Substitutions in a nanobody directed at an Acidisoma DUF2147 protein

The starting design is a 113-residue nanobody (VHH) that sits against the strands and neighboring loops of its target, a DUF2147 domain-containing protein from Acidisoma. All structures here are modeled, so every binding effect is a prediction rather than a measurement.

Target sequence: MIGLASAAPLAQAGGTKTEVWSGAYHCAQGATGLTLTLLVQPDGGTVGLFEFYPVSANPAVPTGCFDMAGMMDRNHHLVLAPGAWRRRPDNYVTVGLTGDETAGDHLVGTIQGPGCTTFALTRQTTPTQPSACASVTS

Starting nanobody: QVQLQESGGGLVQAGGSLRLSCAASGNTFGRDNMGWYRQAPGKEREFVAAITSRGITFYADSVKGRFTISRDNAKNTVYLQMNSLKPEDTAVYYCASNDFDYWGQGTQVTVSS

Structure prediction before any mutation:
Amino acid sequence: MIGLASAAPLAQAGGTKTEVWSGAYHCAQGATGLTLTLLVQPDGGTVGLFEFYPVSANPAVPTGCFDMAGMMDRNHHLVLAPGAWRRRPDNYVTVGLTGDETAGDHLVGTIQGPGCTTFALTRQTTPTQPSACASVTS
Amino acid sequence: QVQLQESGGGLVQAGGSLRLSCAASGNTFGRDNMGWYRQAPGKEREFVAAITSRGITFYADSVKGRFTISRDNAKNTVYLQMNSLKPEDTAVYYCASNDFDYWGQGTQVTVSS
């Protein structure tokens, strides 16, 4: 069905990619759900949204989200520093993260913050779950 | 196959507002991550704002607090509300699909002092 013209990617025009990663991280509050949404530019410059929420093992953790910025390098190493809150629960602080993408579908590393240790995320290729931190929901 | 058509540009005084629209034709819109970019004469195209299929928004630092991106999936349309416009915002504004690299033809925004 699709003609040969539709196979010509226009990657030369854009190159910016959206990535969504979901899993969990651990800090002083215990196991916490994490969805990391990244906008990765061709030069590796990255902005993102750190979205945290309760998991069944730790249902008392509140939902919150804050901006992130940093770099994803050509060796698939990611360094992100936190930015502004979009939704801040009482008495929470932002955290940074440093990690590595492996096999194209796992992102693992450490969280820089009080009482924090590790995170582990899996790439989400067709994310459909709504975000509590979206600015426009219908 | 996908066509993006921008509208809503024009001439406006500094401090004013404009709302740009980007209508998508074709059948890929509802799951696409969409963005706005701009290009002033003699400059490289720069990122302005993006909205993901989940409704998460991102903004360039130069427009944060003044511009708002939104989407209406029922109308296959993405909007850019531009407030507190400055002469530095003068550019051609392009709507784009970030993941499929489709671009509209652009709409001119001119902000006079």

Numbering is sequential along each chain and follows no antibody scheme. Most of the starting contacts come from the binder's CDR2. Its I56 packs against target T37, L49 and S131, and its F58 against target T37, L39, V47 and G48. Binder R54 forms a salt bridge with target E51, hydrogen bonds to the Q129 backbone and rests on P127 and S131. Binder G55 and T57 use their backbones to hydrogen bond with target S135 and R86, respectively. Outside CDR2, binder N33 meets target T18, while framework residues F47 and W103 meet target L39 and A13.

Each mutant is compared with the parent sequence, meaning the best design up to that point.

1. After A50D, the predicted affinity for the target is lower. The original CDR2 alanine only grazes target L39, and the mutant yields no reliable bound structure. A carboxylate beside this leucine would probably lose water without gaining a polar partner. The parent sequence keeps A50.

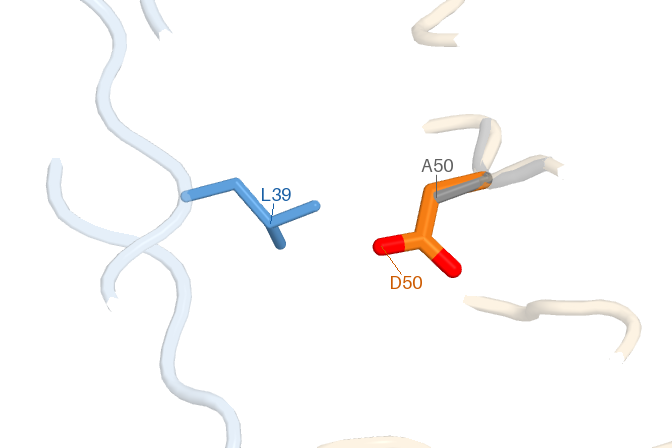
A50D is laid onto the parent's pose near target L39, with the old side chain gray, the new one orange and target residues blue. Throughout, dashed lines are the polar contacts of just the one model drawn; the discussion ignores those that don't recur across predictions.

2. For T52F, the predicted outcome is a gain of affinity. Threonine at this CDR2 position makes only marginal contact with target T18 and T37, whereas phenylalanine packs against both and reaches V20. The ring appears to cover a strand surface that the smaller residue leaves open. Elsewhere, binder N33 gains a hydrogen bond to target T18, binder R54 a backbone hydrogen bond with target S131, and binder D99 a contact with target K17. T52F enters the parent sequence.

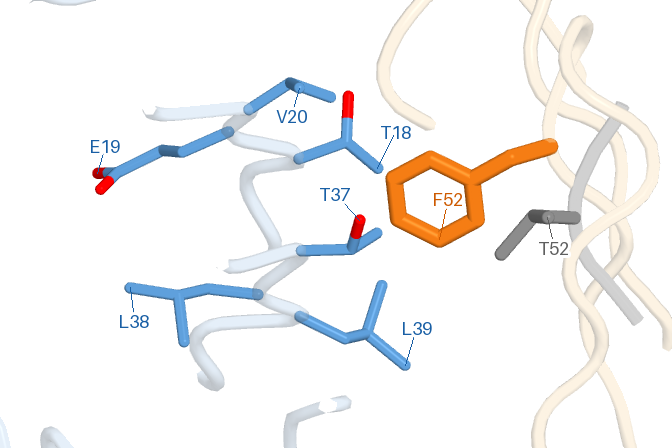
T52F is shown with target T18, V20, T37 and L39.

3. Modeled binding of the target deteriorates sharply after I56L. The CDR2 isoleucine lies against target T37, L49 and S131, but with leucine the complex cannot be placed with confidence. The two residues are equal in size and similarly hydrophobic, which points to shape: leucine branches one carbon farther from the backbone and may not fit the same space. I56 is retained.

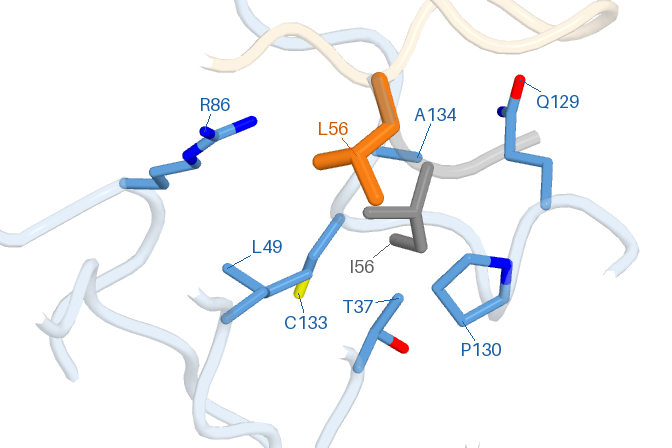
I56L is shown with target T37, L49, R86 and A134.

4. When I56V is introduced into the parent sequence, predicted binding improves. Valine keeps the packing on target T37 and L49 and gives up S131. Binder F58 picks up target L39, a contact also seen in the starting design, while binder D99 loses target K17. Together with the leucine mutant, this suggests a tight site that prefers a compact side chain branched at the beta carbon. I56V is carried forward with T52F.

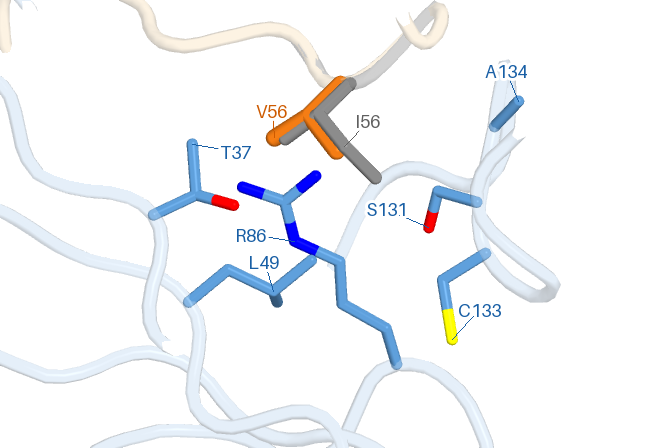
I56V is shown with target T37, L49 and S131.

5. The computed effect of R54T on binding is positive. The CDR2 arginine has a salt bridge to target E51, a hydrogen bond to the Q129 backbone, and packing on P127, P130 and S131. Threonine keeps only the P127 packing and the backbone hydrogen bond with S131. These losses do not explain the gain, although immobilizing and desolvating a long, charged side chain may cost more than its contacts return. R54T joins the parent sequence.

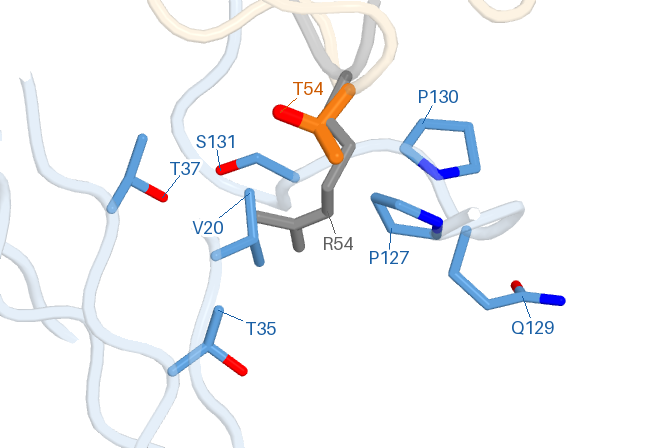
R54T is shown with target P127, Q129, P130 and S131.

6. After S53A, the expected affinity is about the same. Serine and alanine both just brush target P127, so the hydroxyl at this CDR2 position seems to contribute little. Binder W103 gains a hydrogen bond to the backbone of target A11, with no evident benefit. The parent sequence keeps S53.

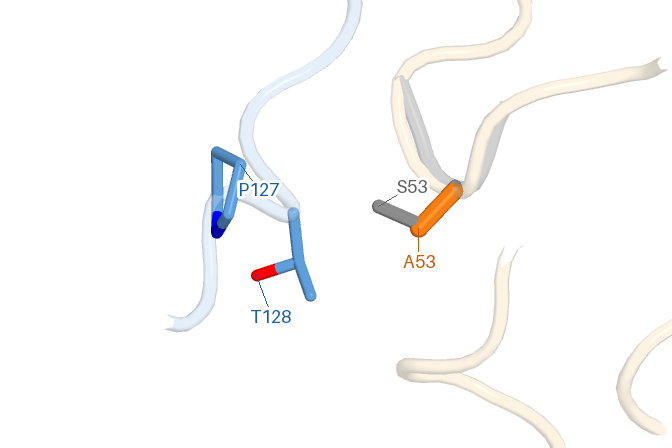
S53A is shown with target P127 and T128.

7. For T54V, the prediction is a loss of affinity. Both residues pack on target P127 and make the backbone hydrogen bond with S131, so the contacts leave the difference unexplained. Valine has nearly the shape of threonine, with a methyl in place of the hydroxyl. A small polar side chain may therefore suit this target loop better than either a nonpolar one or the long arginine. T54 stays.

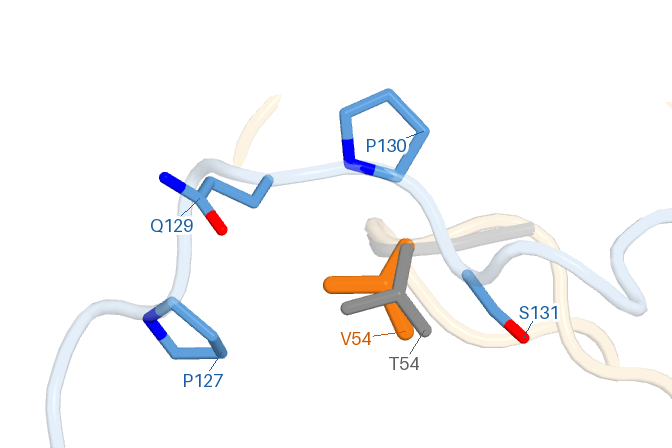
T54V is shown with target P127, Q129, P130 and S131.

8. Predicted binding remains comparable after F100N. In the parent sequence, this CDR3 phenylalanine packs against target T16, T18 and L39, whereas asparagine packs on G14 instead. The hydrogen bond from binder framework residue Y37 to target T16 also disappears. That these losses matter so little suggests that this part of the interface is adaptable. The substitution is not adopted.

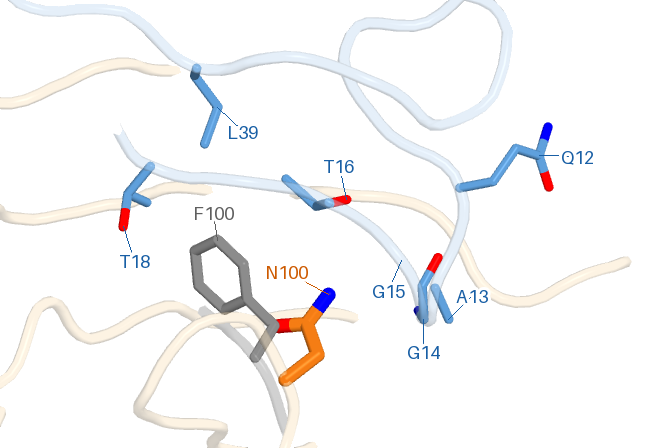
F100N is shown with target G14, T16, T18 and L39.

9. When F52I is introduced, modeled binding declines. Isoleucine still packs on target T18 and T37 but does not reach V20, and the nanobody shifts on the target. Binder V56 loses target T37, and binder F100 loses target T18. The phenyl ring thus appears both to cover the strand surface and to hold other contacts in position. F52 is retained.

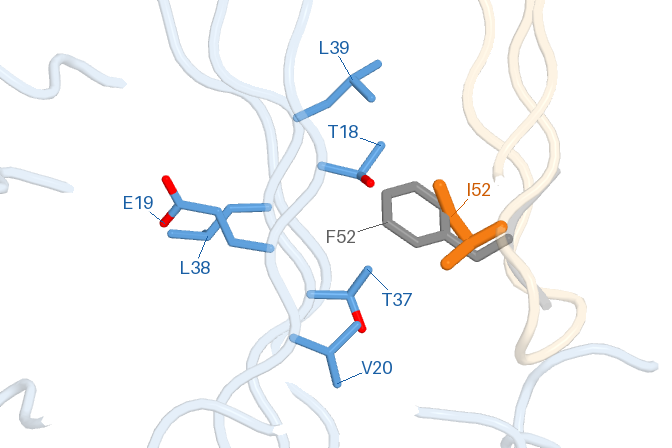
F52I is shown with target T18, V20 and T37.

10. The predicted effect of G55L is neutral. The CDR2 glycine makes a backbone hydrogen bond with target S135, which gives way to glancing contacts between leucine and target P130, A134 and S135. There seems to be room for a side chain here, but little for it to pack against. The parent sequence keeps G55.

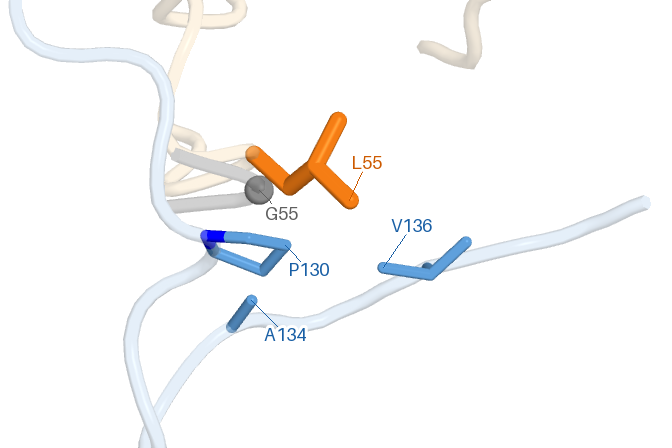
G55L is shown with target P130, A134 and V136.

11. After F52L, the computed affinity is much lower. Of the phenylalanine's target partners, T18, V20 and T37, leucine keeps only T18. The binder again shifts, and its V56 again loses target T37. The larger decline relative to isoleucine is consistent with poorer coverage of the strands, and suggests that hydrophobicity alone is insufficient at position 52. F52 stays.

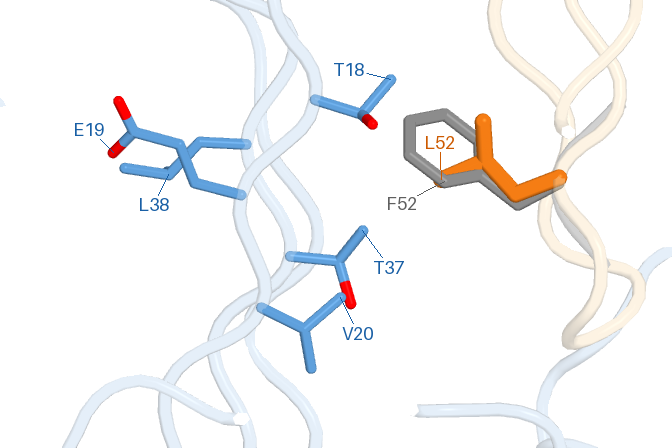
F52L is shown with target T18, V20 and T37.

12. For F58D, the predicted outcome is a large loss of affinity. The CDR2 phenylalanine lies across target T37, L39, V47 and G48, and the aspartate mutant has no dependable binding pose. The substitution removes a broad ring and brings a charge to a mostly nonpolar patch, and either change could be responsible. F58 is retained.

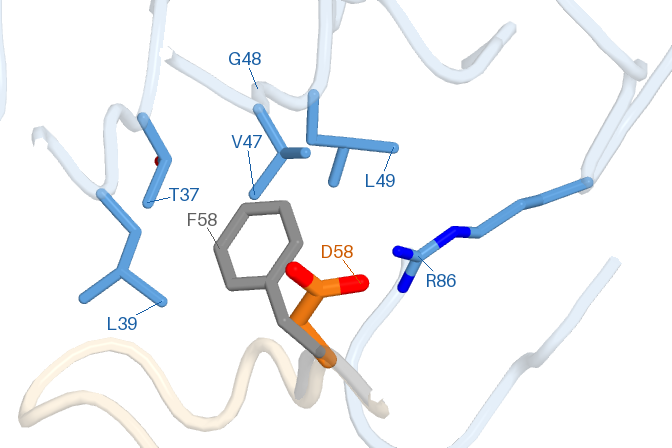
F58D is laid onto the parent's pose beside target T37, L39, V47 and G48.

13. Expected binding remains comparable after Y59T. Tyrosine at the end of CDR2 only skims target T137, and threonine makes no persistent contact. Unlike its neighbor at position 58, this ring appears peripheral to the interface. The parent sequence is unchanged.

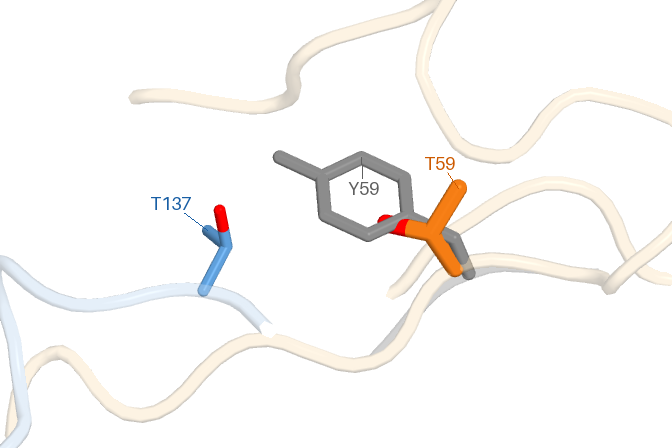
Y59T is shown with target T137.

14. When Y102I is introduced, predicted binding holds steady. Neither side chain at this CDR3 position stays in contact with the target, which probably accounts for the lack of effect. Y102 is kept.

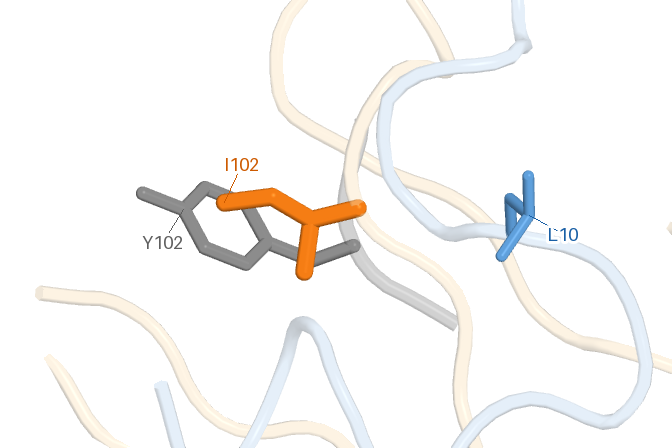
Y102I is shown with target L10.

15. The modeled effect of F52R on binding is strongly negative. Phenylalanine packs on target T18, V20 and T37, while the arginine mutant gives no credible arrangement of the complex. Arginine is long enough to span this surface, but its charge and flexibility are probably a poor match for the methyl groups of threonine and valine. F52 remains in the parent sequence.

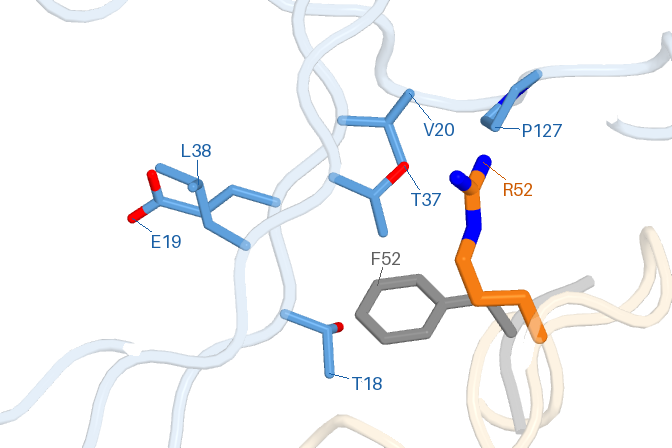
F52R is laid onto the parent's pose beside target T18, V20 and T37.

The best design overall is T52F+R54T+I56V. It is predicted to bind far better than the starting design, and its interface is modeled with confidence.

Final nanobody: QVQLQESGGGLVQAGGSLRLSCAASGNTFGRDNMGWYRQAPGKEREFVAAIFSTGVTFYADSVKGRFTISRDNAKNTVYLQMNSLKPEDTAVYYCASNDFDYWGQGTQVTVSS

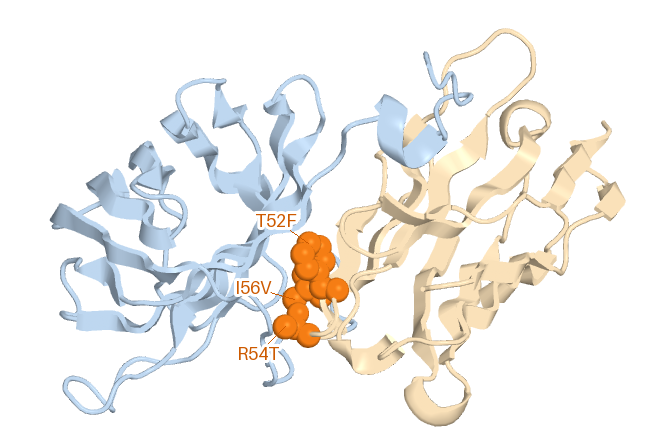
The final complex is shown with the target pale blue, the binder pale orange and the side chains at positions 52, 54 and 56 as orange spheres.

For this target, the predictions favor a binder whose CDR2 covers the exposed strands with well-fitted nonpolar side chains. Phenylalanine is preferred at binder position 52, over target T18, V20 and T37, and at position 58, over target T37, L39, V47 and G48, although only aspartate is tested as an alternative at 58. Between them, position 56 does best with a compact valine against target T37 and L49. Position 54 favors the small, polar threonine beside target P127, even at the cost of a salt bridge. Hydrogen bonds from the CDR2 backbone to target S131, S135 and R86, and from binder N33, D99 and Y37 to target T18 and T16, surround this core.

Binder positions 53, 55, 59, 100 and 102 each tolerate the one substitution tested, without a predicted gain. The predictions argue against aspartate at 50 or 58, aliphatic or charged replacements for the ring at 52, valine at 54 and leucine at 56.